Biochemist: The target is an ankyrin repeat domain-containing protein from Burkholderia, possibly just one domain of it: MHDAILEDGSEIFEKVLSWYSSRGVVDDPDINGITPLSSALKFGKVERVERLIDSGANMLSVASNGVTPIKQALYCLEGEDVAISELDVLFKKGIAVSSSEIQDLVESAVFLGKKKVSKWIEDNVRLG

The starting design is a 64-residue minibinder: PDKRAARRMIRNAERRAGGELERFRIALLEEFQAYKDRNPVSDDESQDFLLALERAYYRMKRAQ

What does the site look like?

Structural biologist: It is mostly helical, with the target's aromatic Tyr75 and Phe111 set among charged residues such as Lys42, Lys71 and Glu107. The binder lays its third helix across this surface, and its second helix also reaches Phe111. All the structures and binding effects here are computed, and it would take experiments to confirm them.

Biochemist: The first candidate changes the binder's arginine 25 to alanine, in helix 2. What happens?

Structural biologist: It comes out far behind in the prediction. Arg25 lies against the target's Phe111 and hydrogen-bonds to its backbone. With alanine, the binder cannot be placed reliably, plausibly because a methyl group has neither the reach nor the hydrogen-bond donors. The starting design remains the current lead.

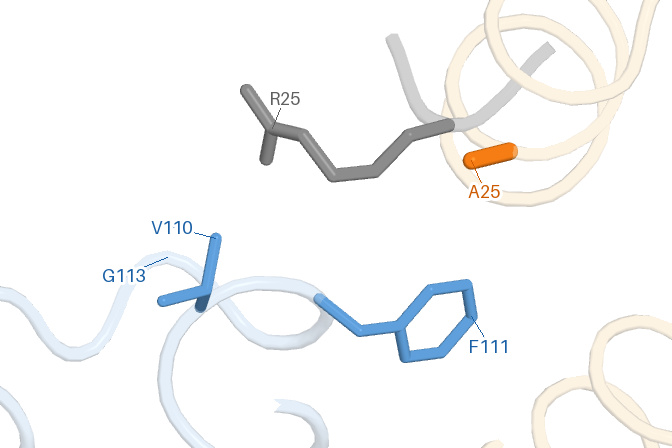
Arginine 25 to alanine near target Val110, Phe111 and Gly113, with the old side chain gray, the new one orange and target residues blue. Only one of the repeated predictions is pictured each time, with dashes for its possible hydrogen bonds; a bond that most other predictions lack is treated as absent in the text.

Biochemist: What about glutamine 47 to phenylalanine, in helix 3?

Structural biologist: That is predicted to diminish binding. Gln47 hydrogen-bonds to the target's Gln72 and touches Tyr75. The ring rests against both, plus the target's Val67, but that apparently does not repay the lost hydrogen bond.

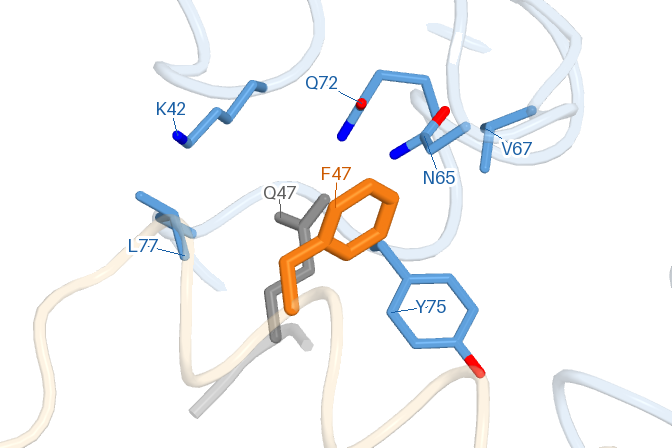
Glutamine 47 to phenylalanine beside target Val67, Gln72 and Tyr75.

Biochemist: And methionine 9 to isoleucine with methionine 60 to phenylalanine?

Structural biologist: The pair comes out ahead in the prediction and becomes the current lead. Neither position, in helices 1 and 3 respectively, keeps up any contact with the target before or after, so the interface does not explain the gain.

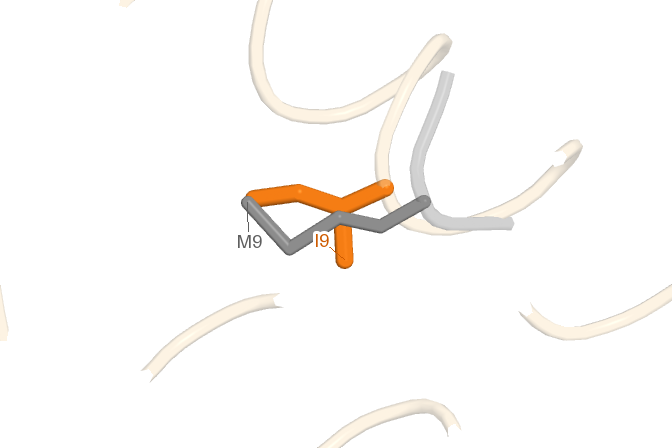
Methionine 9 to isoleucine, with no target residue near enough to draw.

Biochemist: On that background, how do leucine 51 to isoleucine and lysine 61 to methionine fare?

Structural biologist: They are predicted to diminish binding sharply. Both sit in helix 3. Ile51 meets the target's Val67 and Tyr75 just as leucine does, but neutral Met61 only grazes the target's Glu107, where lysine forms a salt bridge. Losing that charge pair is a likely cause, though neither replacement is tested alone.

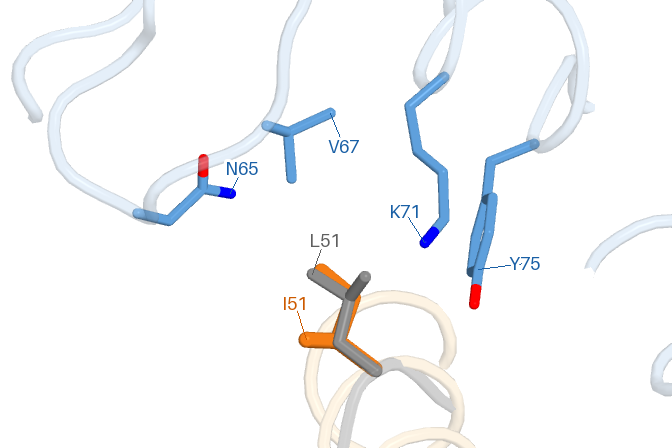
Leucine 51 to isoleucine near target Val67, Lys71 and Tyr75.

Biochemist: Suppose we change arginine 25 to leucine and glutamate 54 to aspartate.

Structural biologist: That candidate falls far behind in the prediction, with no dependable bound arrangement. Leucine cannot supply arginine's hydrogen bond to the target's Phe111. In helix 3, Glu54 forms a salt bridge with the target's Lys71 and hydrogen bonds with its Tyr75 and Ser108, which the shorter aspartate may struggle to reach. Either change could be responsible.

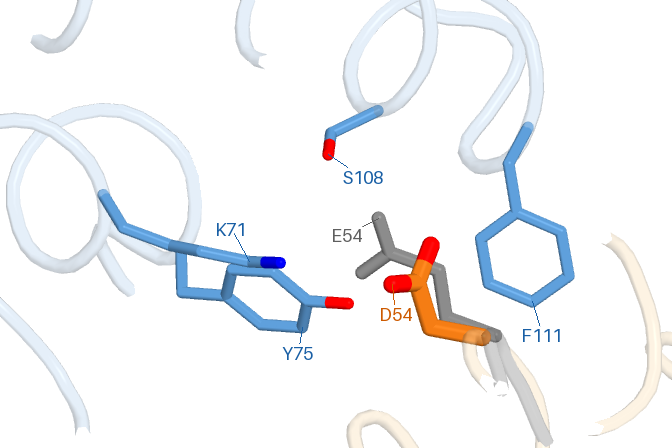
Glutamate 54 to aspartate, overlaid on the earlier pose, with target Lys71, Tyr75, Ser108 and Phe111.

Biochemist: What does leucine 53 to isoleucine do, in helix 3?

Structural biologist: It is predicted to diminish binding. Leu53 only brushes the target's Phe111, whereas Ile53 settles against it, so the contacts do not account for the loss. Branching next to the backbone may suit the helix less well.

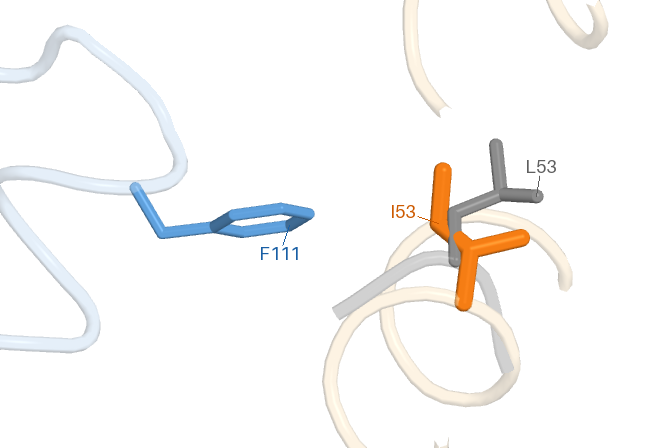
Leucine 53 to isoleucine beside target Phe111.

Biochemist: How about leucine 29 to valine with glutamate 54 to lysine?

Structural biologist: This one comes out behind in the prediction. In helix 2, the smaller Val29 loses a faint contact with the target's Leu112. Lys54 finds a salt bridge with the target's Asp104, but puts positive charge near Lys71, glutamate's partner. The binder shifts, gaining contacts with the target's Asn65 and Phe111 while losing a salt bridge to Lys42 and a hydrogen bond to Gln72. The two replacements' effects cannot be separated.

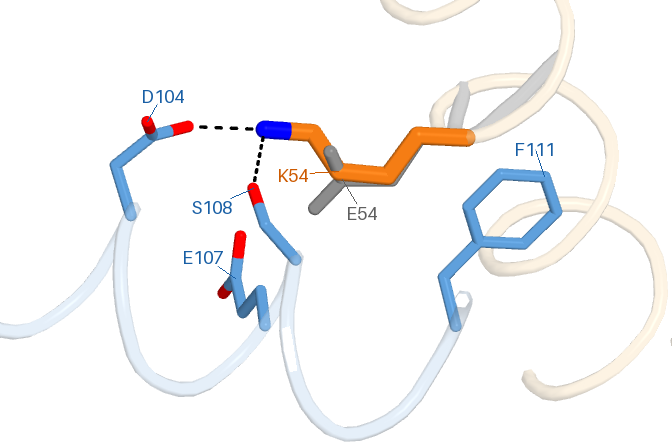
Glutamate 54 to lysine, with the old binder overlaid on the new pose, near target Asp104, Ser108 and Phe111.

Biochemist: And glutamine 47 to aspartate together with leucine 53 to methionine?

Structural biologist: Together they are predicted to diminish binding. Asp47 trades the hydrogen bond to the target's Gln72 for a salt bridge with its Lys42. Met53 makes fuller contact with the target's Phe111, and the binder's Asp44 gains a hydrogen bond to the target's Asn32. These look reasonable and leave the setback unexplained.

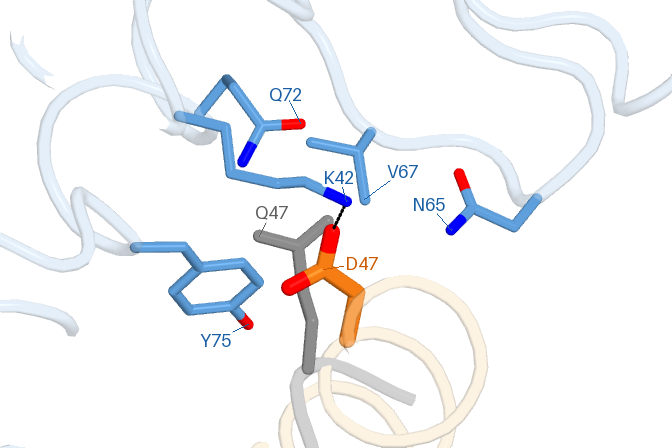
Glutamine 47 to aspartate near target Lys42, Gln72 and Tyr75.

Biochemist: What comes of leucine 50 to asparagine, in helix 3?

Structural biologist: It lands far behind in the prediction. Asn50 keeps leucine's contact with the target's Tyr75 and adds Leu112, but a polar amide probably pays to shed water against such nonpolar neighbors. The binder's Arg25 also loses its hydrogen bond to the target's Phe111.

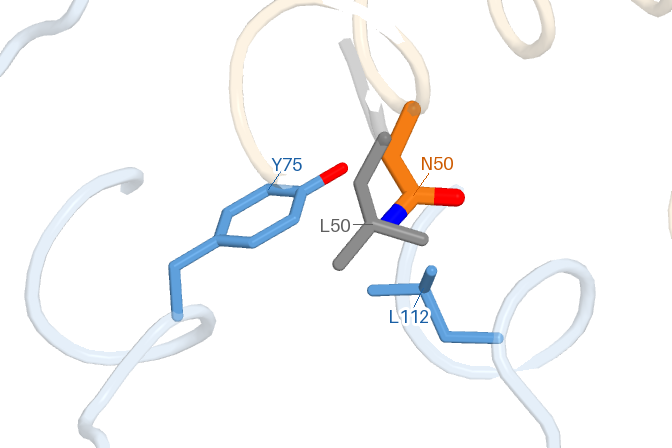
Leucine 50 to asparagine beside target Tyr75 and Leu112.

Biochemist: Now take isoleucine 9 to methionine, aspartate 44 to phenylalanine and glutamate 54 to arginine.

Structural biologist: This candidate is predicted to boost binding, and all three replacements pass into the current lead. The restored Met9 has no lasting target contact. Phe44, early in helix 3, gives up the salt bridge to the target's Lys42 and lies on its loop at Asn65 and Gly66. Arg54 pairs with the target's Asp104, hydrogen-bonds to Ser108 and runs along Glu107 and Phe111, despite the like charge of Lys71 nearby.

The binder shifts, bringing its Leu28 and Leu29 against Phe111, while its Gln47 lets go of the target's Gln72 and its Leu50 leaves Tyr75. Better enclosure of Phe111 may help, but no single replacement can claim the gain.

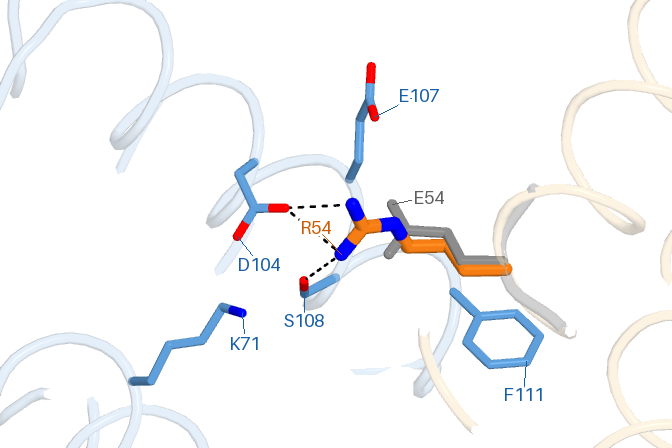
Glutamate 54 to arginine, with the old binder overlaid on the new pose, among target Lys71, Asp104, Glu107, Ser108 and Phe111.

Biochemist: From there, what about arginine 25 to leucine, glutamine 47 to isoleucine and leucine 53 to histidine?

Structural biologist: They come out far behind in the prediction, and the binder's placement is uncertain. In the current lead, Gln47 touches the target's Val67, while Arg25 and Leu53 both meet its Phe111. Removing arginine's hydrogen bond and putting a more polar histidine by that ring could both hurt.

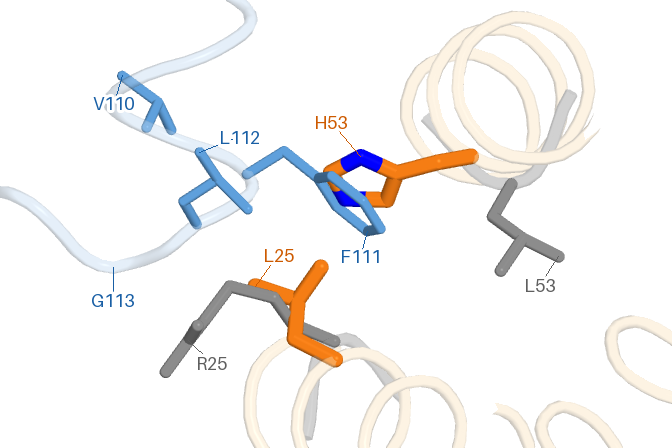
Arginine 25 to leucine and leucine 53 to histidine, overlaid on the earlier pose, near target Phe111 and Leu112.

Biochemist: And arginine 25 to phenylalanine with tyrosine 57 to arginine?

Structural biologist: That is predicted to diminish binding greatly, and no trustworthy complex emerges. Arg25 and helix 3's Tyr57 both lean on the target's Phe111. The candidate still offers an arginine and an aromatic ring, but they seem not to be interchangeable, perhaps because Phe25 cannot donate the side-chain hydrogen bond.

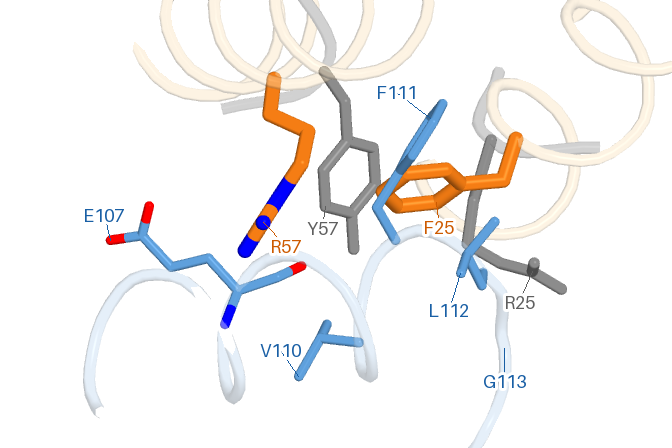
Arginine 25 to phenylalanine and tyrosine 57 to arginine, overlaid on the earlier pose, near target Glu107 and Phe111.

Biochemist: How do leucine 28 to lysine, leucine 50 to valine and tyrosine 57 to phenylalanine fare?

Structural biologist: The prediction puts them far behind, without a reliable docking position. Leu28 and Tyr57 rest on the target's Phe111, and Leu50 skims it. A charge at position 28 may spoil this nonpolar patch, although the shorter valine or the missing tyrosine hydroxyl could contribute.

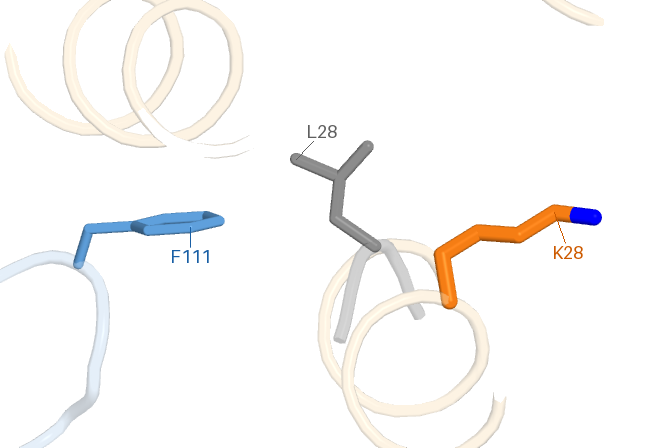
Leucine 28 to lysine, overlaid on the earlier pose, beside target Phe111.

Biochemist: What about aspartate 43 to glutamate, at the start of helix 3?

Structural biologist: It comes out about level in the prediction, so the current lead keeps aspartate. Glu43 still touches the target's Asn65 but loses the hydrogen bond to it, suggesting that this bond contributes little.

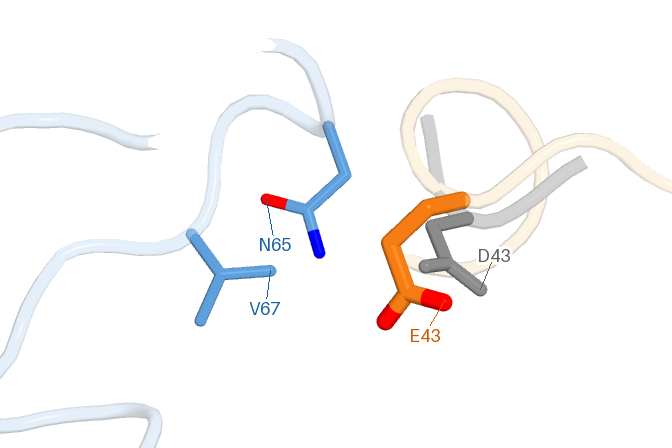
Aspartate 43 to glutamate near target Asn65 and Val67.

Biochemist: And leucine 28 to tyrosine, in helix 2?

Structural biologist: This replacement is predicted to diminish binding steeply. Leucine fits against the target's Phe111, whereas tyrosine leaves the binder with no convincing placement. As with lysine, a longer side chain with a polar tip may not fit here.

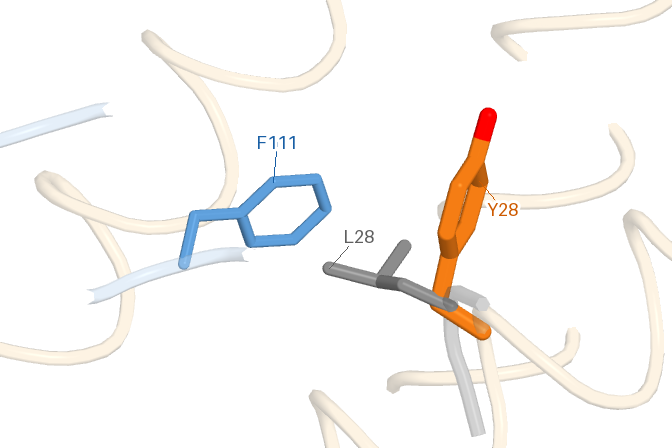
Leucine 28 to tyrosine, overlaid on the earlier pose, next to target Phe111.

Biochemist: What does glutamine 47 to aspartate do by itself on this background?

Structural biologist: It comes out far ahead in the prediction and becomes the current lead. Where Gln47 only touches the target's Val67, Asp47 adds a salt bridge to Lys71 and both contacts and hydrogen-bonds to Tyr75. The binder's Asp43 switches from the target's Asn65 to Lys42, its Phe44 makes a backbone-to-backbone hydrogen bond with Asn65, and its Leu50 returns to Tyr75.

Asp47 plausibly gives Lys71 the negative partner it lacks once position 54 is arginine. The earlier candidate with Asp47 still has Glu54 for that job, and carries Met53 too, which may explain its different result.

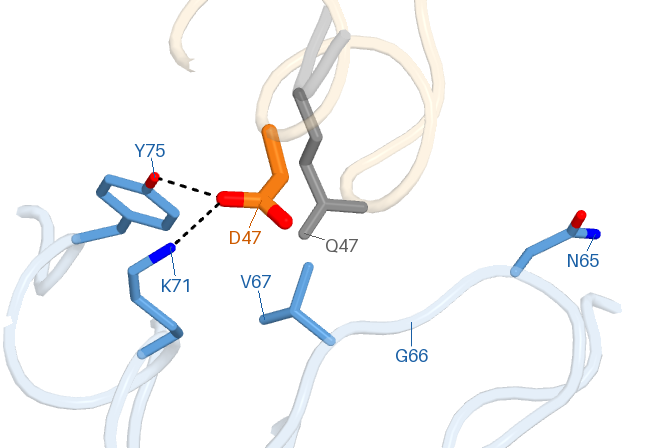
Glutamine 47 to aspartate among target Val67, Lys71 and Tyr75.

Biochemist: With that in place, what about arginine 25 to isoleucine?

Structural biologist: It is predicted to diminish binding severely, leaving no well-defined complex. Isoleucine offers nonpolar surface to the target's Phe111 but cannot replace the hydrogen bond to its backbone. Alanine, leucine and phenylalanine share that lack, which suggests arginine's long reach and polar tip matter.

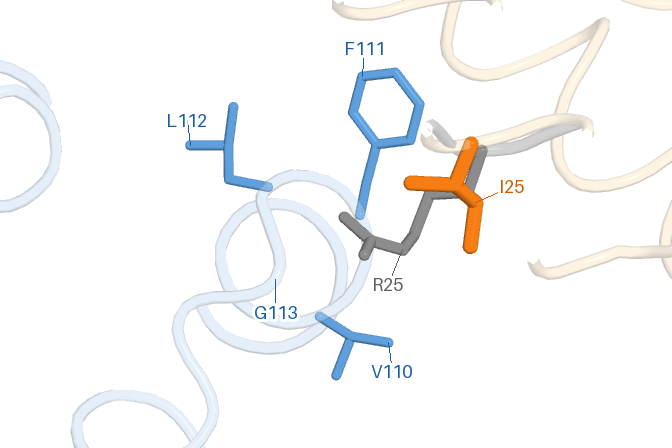
Arginine 25 to isoleucine, overlaid on the earlier pose, near target Val110, Phe111 and Gly113.

Biochemist: And serine 42 to asparagine, phenylalanine 44 to asparagine and leucine 53 to proline?

Structural biologist: That candidate ends up far behind in the prediction. Loop residue 42 loses its faint touch on the target's Asn65, and Asn44 only skims Ile34 and Asn65, without the backbone hydrogen bond. Pro53 still meets the target's Phe111, but proline lacks a backbone amide hydrogen and may distort helix 3. That would fit the packing lost at the binder's Asp47 and Leu50, though the cause is not isolated.

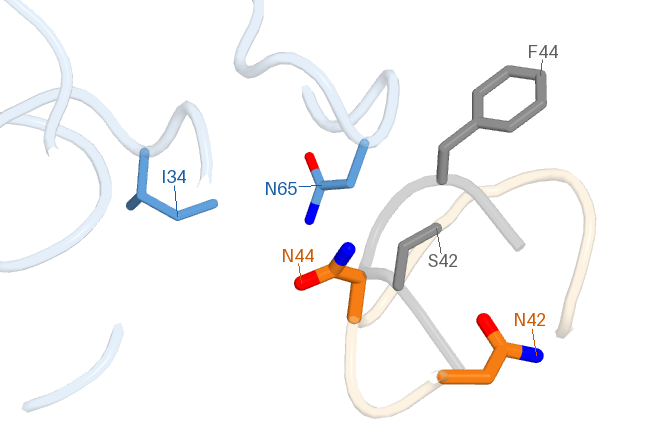
Phenylalanine 44 to asparagine and serine 42 to asparagine, with the old binder overlaid on the new pose, near target Ile34 and Asn65.

Biochemist: Which design is best overall?

Structural biologist: The current lead, which comes out far ahead of the start in the prediction and has a confidently modelled interface. It carries aspartate 44 to phenylalanine, glutamine 47 to aspartate, glutamate 54 to arginine and methionine 60 to phenylalanine.

Its sequence is: PDKRAARRMIRNAERRAGGELERFRIALLEEFQAYKDRNPVSDFESDDFLLALRRAYYRFKRAQ

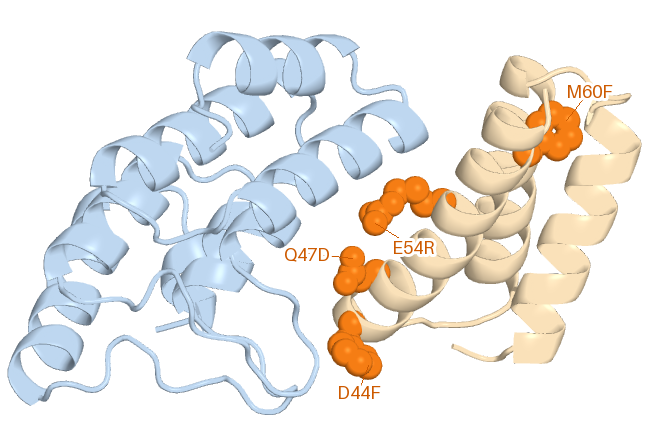
The whole final complex, with the target pale blue, the binder pale orange and side chains that differ from the start as orange spheres.

Biochemist: So what does this target want from a binder?

Structural biologist: The predictions favor surrounding the target's Phe111 with leucines at binder positions 28, 29 and 53 and the ring of Tyr57, while Arg25 hydrogen-bonds to its backbone. They also favor a nonpolar Leu50 against the target's Tyr75 and Leu112.

Around that patch, they favor charges matched as a set: Arg54 for the target's Asp104, accompanied by Asp47 for its Lys71 and Tyr75, and an acid at 43 near its Lys42. The binder's Phe44 meets the target's Asn65 loop and its Tyr58 hydrogen-bonds to the backbone of Glu107, though their separate worth is untested.

The predictions argue most clearly against replacing Arg25, putting tyrosine at 28 or placing a polar amide at 50. Phenylalanine at 47 and isoleucine at 53 also lose ground, while proline in helix 3 and removal of Lys61's charge are suspect only from combined replacements. Extra contact alone is not reliably rewarded, and each charge needs judging alongside its neighbors.